Student: An aspartate ends the target chain, a charged residue at the tip of a mostly hydrophobic strand. How does the minibinder meet it?

The target is Curlin: MIRLSLSAAIVALAGFTPVASASANDFRIEQFGWANSSGGSQHGYRNRMRVHQDGRYNTSVGEQRGKRNLSVVGQNGRGNFGATYQTGKRNAAGIGQFGSNHTTILTQDGNGNIAAGVQVGHGCDANVAQRGRGNVAAIVQACD

The starting binder is: SYILNIDITLTDKEGNITPIKIEEEVEESPAVVLGRAIKESVPYALEMRRRGFSKVTILIRVPPN

Computed backbone of the complex, before any changes:
């Protein structure tokens, strides 16, 4: 999906040198199944947010404030909660939750920070907070 | 080059915790290294769960300059 979005943007650029997609925020949601909830806000420009939910009762919250922040949340299963909060420039956050009742919260305040959380099984809990520039962290969990 | 830090916490069914700390000197960009480390960590975590650990946590960090 992200690469398909980039390909569409490249095709749009073939006609002229500012393209609205290059300056706009982009928020894409795909929901499959039942009772999935996704929401968020984007303040600034060139922020990109993508949510993919497959299952039941999955919740995603995304906030982006600034420029060129990227958030990707994928939830597959039941009762998962994922949240990304990004303030600043060029922060990247990714959440992958597979199974049930996982919680991941990623908070980034600054520039060029990268955070990821991947959870499998049941009932994993992760909270990552980054402040500053160029911090890189990921957490991978398997829980029962 | 920089040091990649990987902290693994294995929790058994009785609640006992076994920490494993790995430090690896790497030269690739942090984004490339993080992606590879995540990709390798998922099957490891699943194998440890299959072997009977109730919780596996793998924390991957690149120290700031």
């Amino acid at each position: 999906m992200i690469r398909l979005s980039l390909s569409a943007a490249i095709v749009a650029l073939a006609g002229f040198t500012p393209v609205a997609s290059a300056s706009a925020n982009d928020f894409r949601i795909e929901q499959f199944g039942w009772a999935n909830s996704s929401g968020g806000s984007q303040h600034g420009y060139r922020n990109r947010m993508r949510v993919h939910q497959d299952g039941r009762y999955n919740t995603s919250v995304g906030e982006q404030r600034g420029k060129r922040n990227l958030s990707v949340v994928g939830q597959n299963g039941r009762g998962n909660f994922g949240a990304t909060y990004q303030t600043g420039k060029r922060n990247a956050a990714g959440i992958g939750q597979f199974g049930s009742n996982h919680t991941t919260i990623l908070t980034q305040d600054g520039n060029g920070n990268i955070a990821a959380g991947v959870q499998v099984g049941h009932g994993c809990d992760a909270n990552v907070a980054q402040r500053g520039r160029g911090n890189v962290a990921a957490i991978v969990q398997a829980c029962d | 080059s920089y040091i990649l830090n990987i902290d693994i916490t294995l929790t058994d069914k009785e609640g006992n915790i076994t920490p494993i700390k790995i430090e690896e000197e790497v030269e690739e960009s942090p984004a490339v290294v993080l992606g590879r480390a995540i990709k390798e960590s998922v099957p490891y975590a699943l194998e440890m769960r299959r072997r009977g650990f109730s919780k596996v946590t793998i924390l991957i960090r690149v120290p700031p300059n």

Tutor: Every structure and outcome here is a model's prediction, untested by experiment. That aspartate, Asp144, forms a salt bridge with binder Arg49. The binder's third strand pairs with the target backbone from Val136 to Asp144, while its helix lays Leu34, Ile38 and Ser41 across target Val136, Ala138 and Val140. Each step changes the parent, meaning the best binder so far, and is compared with it.

Student: What does L34D do in the helix?

Tutor: It makes binding less likely, by the model, so the parent stays. Leucine rests against target Val136 and Ala138, whereas aspartate reaches only Val136. A short, charged side chain is probably a poor cover for this nonpolar patch.

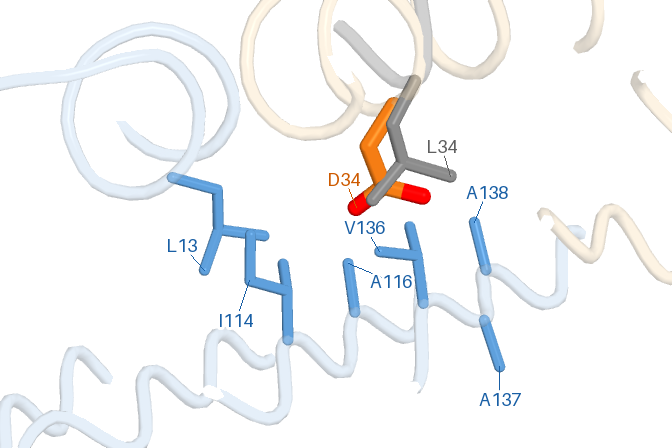
L34D near target Ile114, Val136 and Ala138, with the old side chain gray, the new one orange and target residues blue. Only one of the repeated predictions is pictured each time, with dashes for its possible hydrogen bonds; the text follows the consensus of the predictions, so the two can differ.

Student: And V62I, in the third strand?

Tutor: The model finds this design more likely to bind, and it becomes the parent. Isoleucine keeps valine's backbone hydrogen bond and packing with target Val136, and binder Leu34 now reaches target Ile114. The extra carbon may fill space while preserving the branched shape that suits strands.

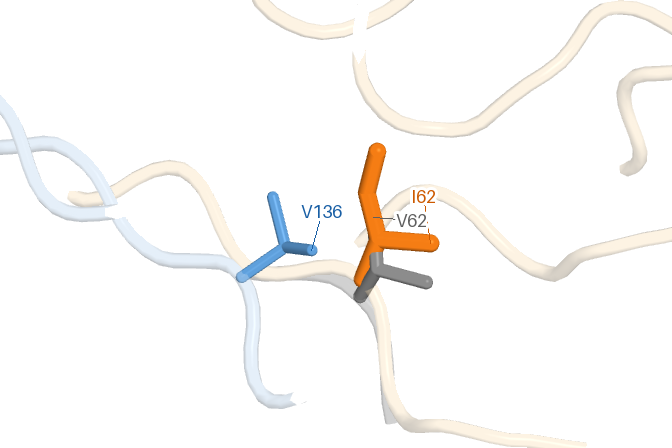
V62I beside target Val136.

Student: What about V56E with I58V, along the same strand?

Tutor: Binding is predicted to be less likely, and both are dropped. Glu56 keeps valine's contacts with target Ala142. Val58 retains the backbone bond to target Val140 but stops packing against it. Binder Leu34 also loses target Ala138, and binder Arg49 its packing on target Cys143. Either the added charge or the shorter side chain could be responsible.

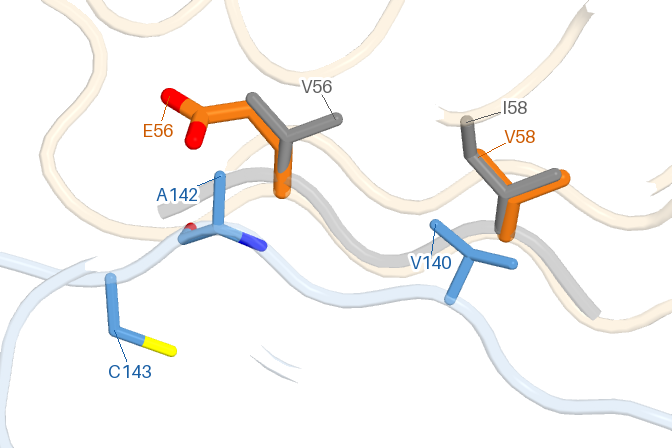
V56E and I58V with target Val140, Ala142 and Cys143.

Student: How does E40R fare?

Tutor: It is about as likely to bind as the parent, by the model, and is not kept. Neither side chain at this helix position holds a contact with the target, which may be why reversing the charge matters little.

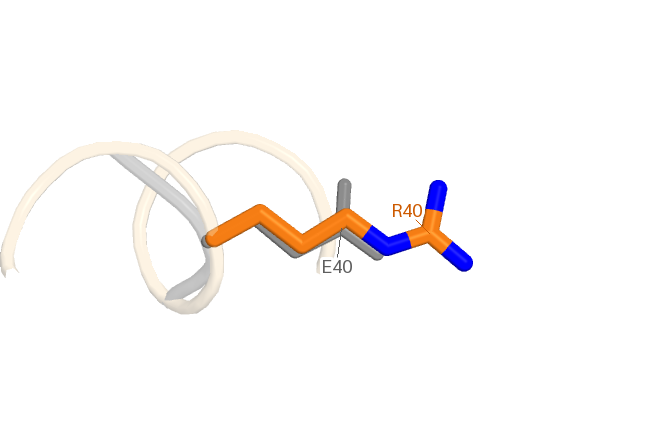
E40R, with no target residue near enough to draw.

Student: What follows from K55G together with I58V?

Tutor: The design is far less likely to bind, by the model, so the parent stands. Lys55 lies against target Cys143, while glycine only grazes Ala142. Val58 keeps its contacts with target Val140 this time, but binder Leu34 loses target Ile114. Glycine may loosen the strand, though this step cannot separate the changes.

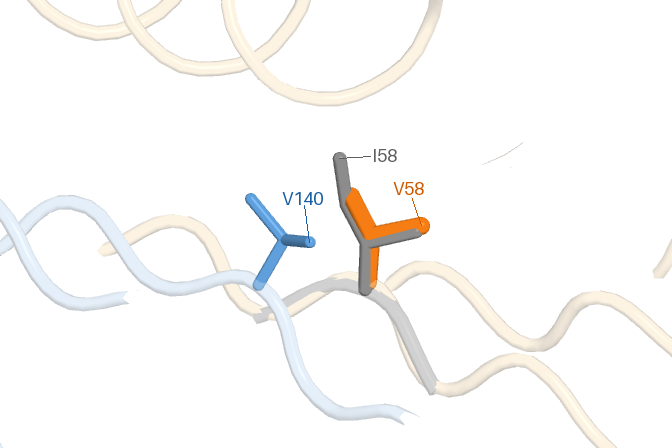
I58V beside target Val140.

Student: What happens with L34F?

Tutor: Predicted binding becomes much less likely, and leucine stays. Phenylalanine keeps target Val136 and Ala138 but trades Ile114 for Ala137. The rigid ring probably fits poorly between helix and target, so being hydrophobic seems insufficient here.

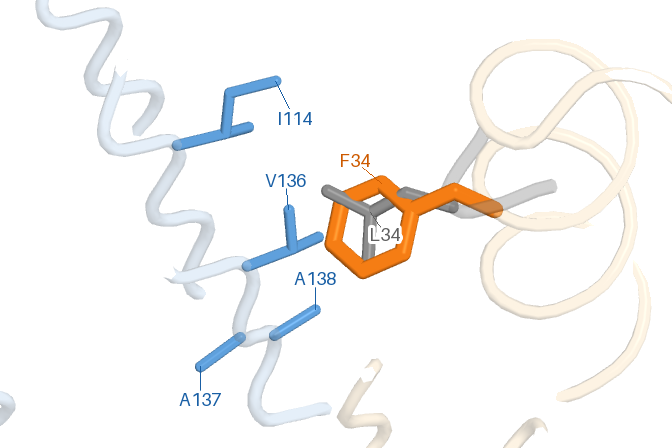
L34F with target Ile114, Val136, Ala137 and Ala138.

Student: And R61V, in the third strand?

Tutor: By the model, that is less likely to bind, and it is discarded. Both side chains only brush target Val136 and Ala137. Binder Leu34 loses target Ile114, but the contacts at position 61 itself offer no explanation.

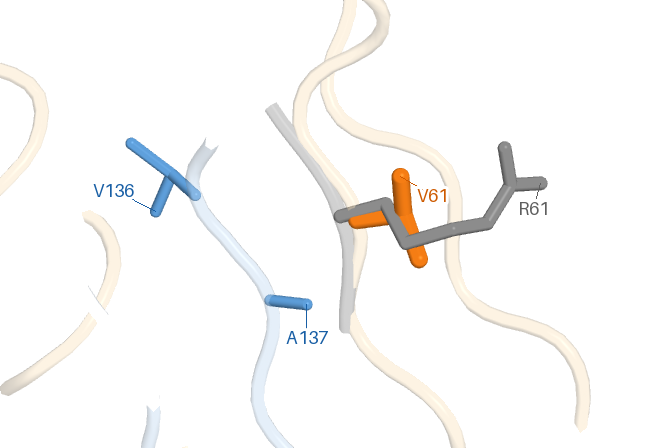
R61V near target Val136 and Ala137.

Student: How do F53V and K55L do together?

Tutor: They lower the modelled likelihood of binding, so neither carries forward. Loop position 53 still skims target Asp144, and Leu55 lies against target Cys143 as lysine does. These similar contacts leave the decline unexplained.

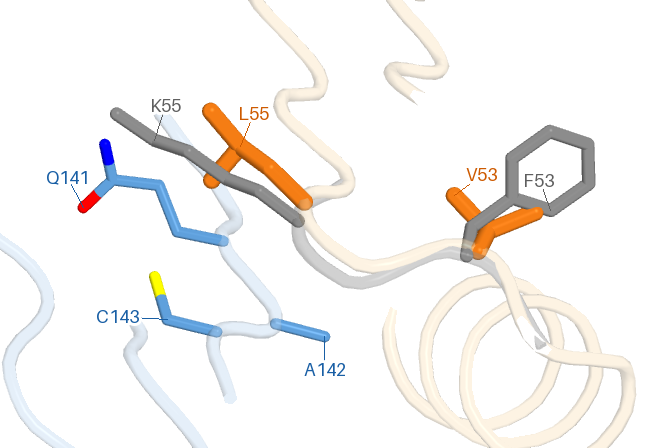
F53V and K55L with target Gln141, Ala142 and Cys143.

Student: What about K55V alone?

Tutor: This too is less likely to bind in the prediction, and lysine remains. Packing on target Cys143 gives way to glancing contact with Ala142 and Cys143, and binder Leu34 loses target Ile114. Lysine's long hydrocarbon stem may provide reach that valine lacks.

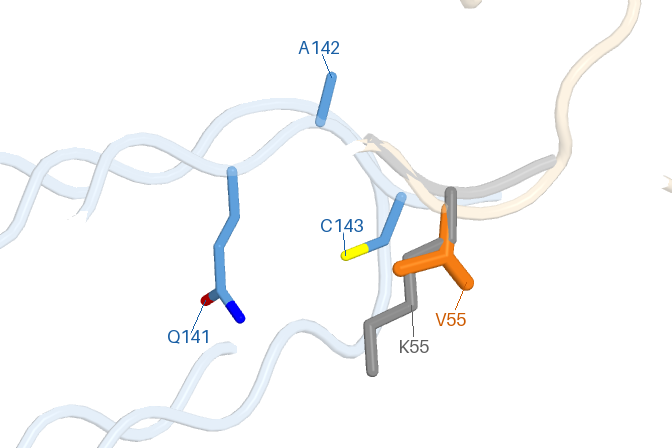
K55V near target Gln141, Ala142 and Cys143.

Student: What comes of I58W with I62F?

Tutor: The model makes binding far less likely, and the pair is dropped. The isoleucines hydrogen-bond and pack with target Val140 and Val136, whereas the aromatic version cannot be placed reliably. The rings may crowd the strand pairing, but neither can be blamed alone.

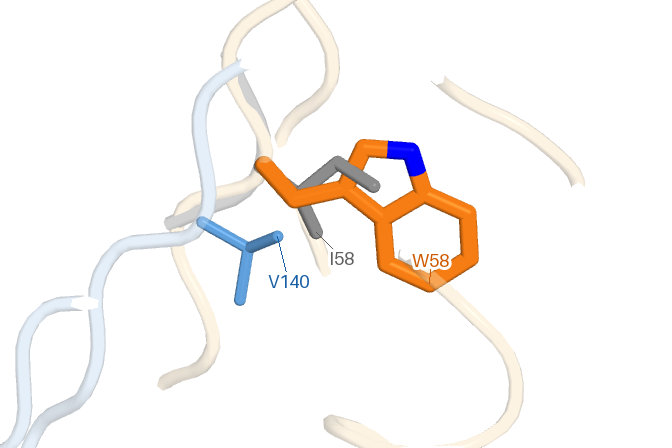
I58W with target Val140.

Student: And S41D, in the helix?

Tutor: It is much less likely to bind, by the model, so serine stays. Both residues sit against target Val140, while binder Leu34 loses target Ile114 after the change. Pressing a carboxylate against valine probably strips away water without supplying a polar partner.

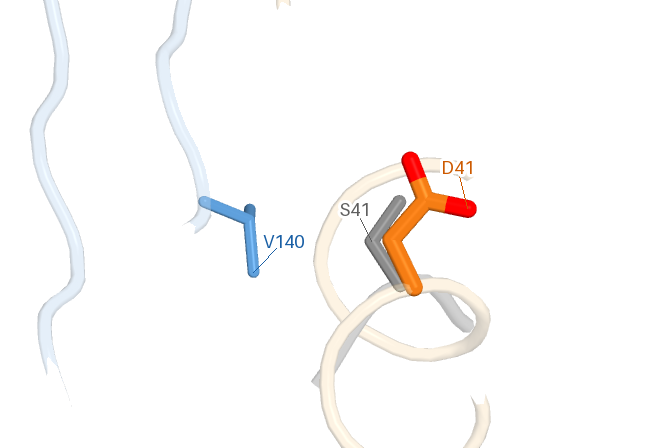
S41D beside target Val140.

Student: What does I60F do?

Tutor: It leaves the design less likely to bind, the model says, and is set aside. Phenylalanine preserves this strand position's backbone bond and packing with target Ala138. However, binder Leu34 and Ile58 lose their packing on target Ile114 and Val140, suggesting that the ring displaces its neighbours.

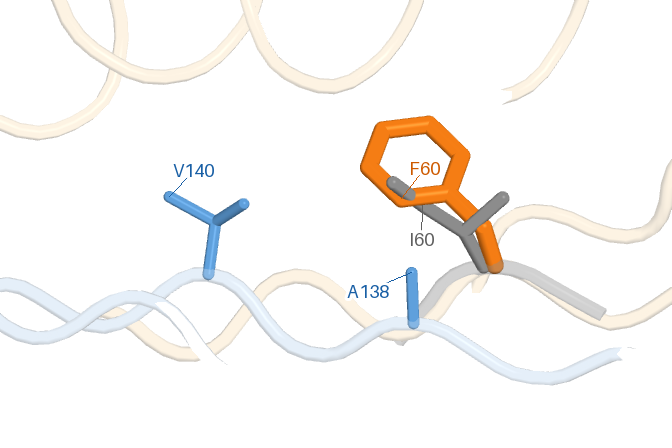
I60F with target Ala138 and Val140.

Student: How about T57N with I62V?

Tutor: The predicted chance of binding falls, and the parent holds. Asparagine keeps threonine's hydrogen bond and packing with target Gln141, and Val62 still meets target Val136. Binder Leu34 loses target Ile114, the contact gained with V62I. Undoing that change plausibly contributes, while the effect of T57N alone is unknown.

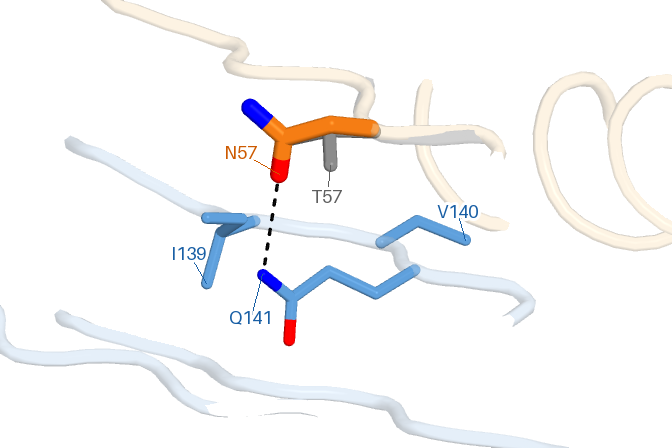
T57N near target Ile139, Val140 and Gln141.

Student: What happens with N5F, in the first strand?

Tutor: Binding becomes more likely, by the model, giving a new parent. Neither asparagine nor phenylalanine steadily touches the target, but binder Pro64 now settles against target Gly134. The benefit may be indirect, through the binder's own fold.

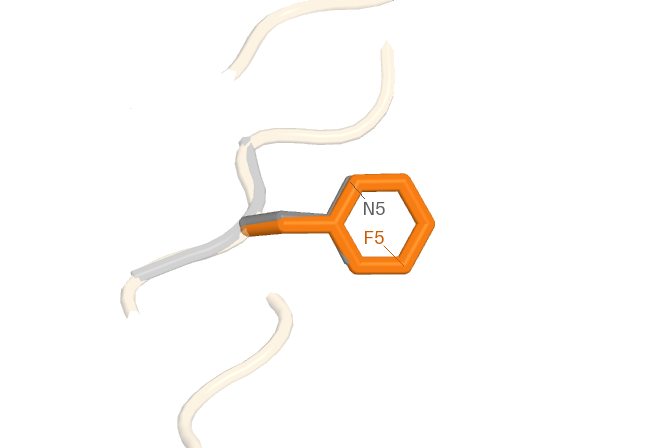
N5F, with no target residue within drawing range.

Student: And T11I with A37E?

Tutor: This design is more likely to bind, according to the model, and both changes carry forward. Position 11 in the first strand and position 37 in the helix have no lasting target contact before or after. The contacts do not explain the gain, and neither change can take sole credit.

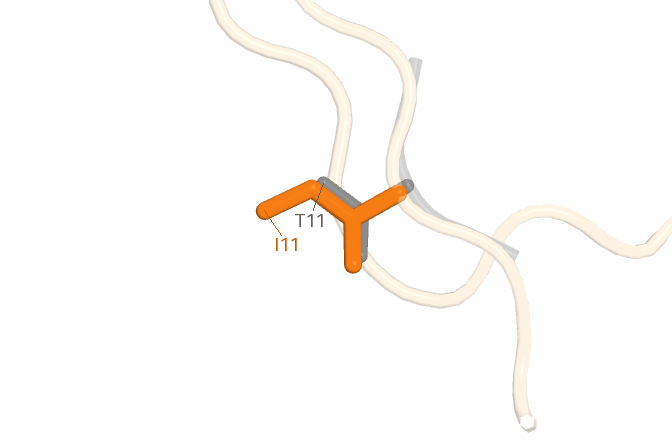
T11I, with no target residue close enough to show.

Student: What does F53Y do in the loop?

Tutor: The modelled likelihood of binding is essentially unchanged, so phenylalanine stays. Its faint touch on target Asp144 disappears with tyrosine, suggesting that this contact contributes little.

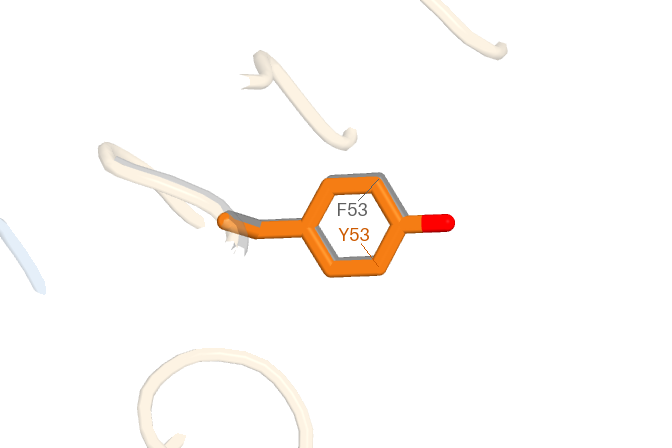
F53Y, with no target residue near enough to appear.

Student: What about L34G?

Tutor: The model judges it less likely to bind, and leucine is retained. Packing on target Val136 and Ala138 dwindles to a brush with Val136. Binder Pro64 gains target Asn135, but binder Ile38 loses target Val140, and binder Arg49 stops packing on target Cys143 and Asp144. Glycine probably leaves a gap and loosens the helix.

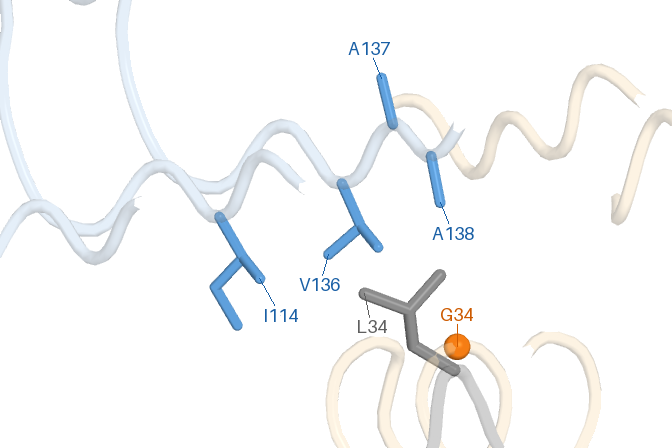
L34G with target Ile114, Val136, Ala137 and Ala138.

Student: Which design comes out best overall?

Tutor: The one carrying V62I, N5F, T11I and A37E. By the model, it is far more likely to bind than the starting design, and its interface is predicted with confidence.

Its sequence is: SYILFIDITLIDKEGNITPIKIEEEVEESPAVVLGREIKESVPYALEMRRRGFSKVTILIRIPPN

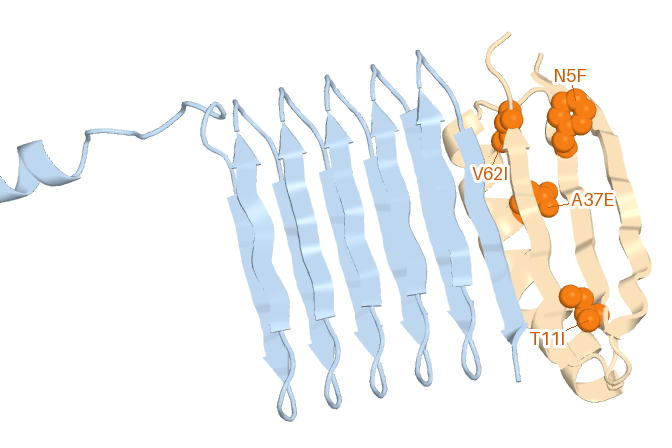
The whole final complex, with the target pale blue, the binder pale orange and side chains that differ from the start as orange spheres.

Student: So what does this target want from a binder?

Tutor: The predictions favor a strand that pairs with the target's backbone. Binder Ser54, Val56, Ile58, Ile60 and Ile62 bond to target Asp144, Ala142, Val140, Ala138 and Val136, respectively, with isoleucine the preferred side chain among those tried at 58, 60 and 62. Between them, the long Lys55 reaches target Cys143, polar Thr57 hydrogen-bonds to target Gln141, and Leu59 covers target Ile139.

They also favor a helix over the target's nonpolar face, with medium-sized aliphatic Leu34 and Ile38 and small, uncharged Ser41. Binder Pro30 and Leu46 meet target Val136 and Val120, and Arg49 supplies the positive partner for target Asp144, though no step varies these three positions or Ile38.

The predictions argue against aspartate at binder positions 34 and 41, glycine at 34, valine at 55, and aromatic rings at 34, at 60, or at 58 and 62 together. Positions away from the interface deserve attention too, since three of the four retained changes lie there.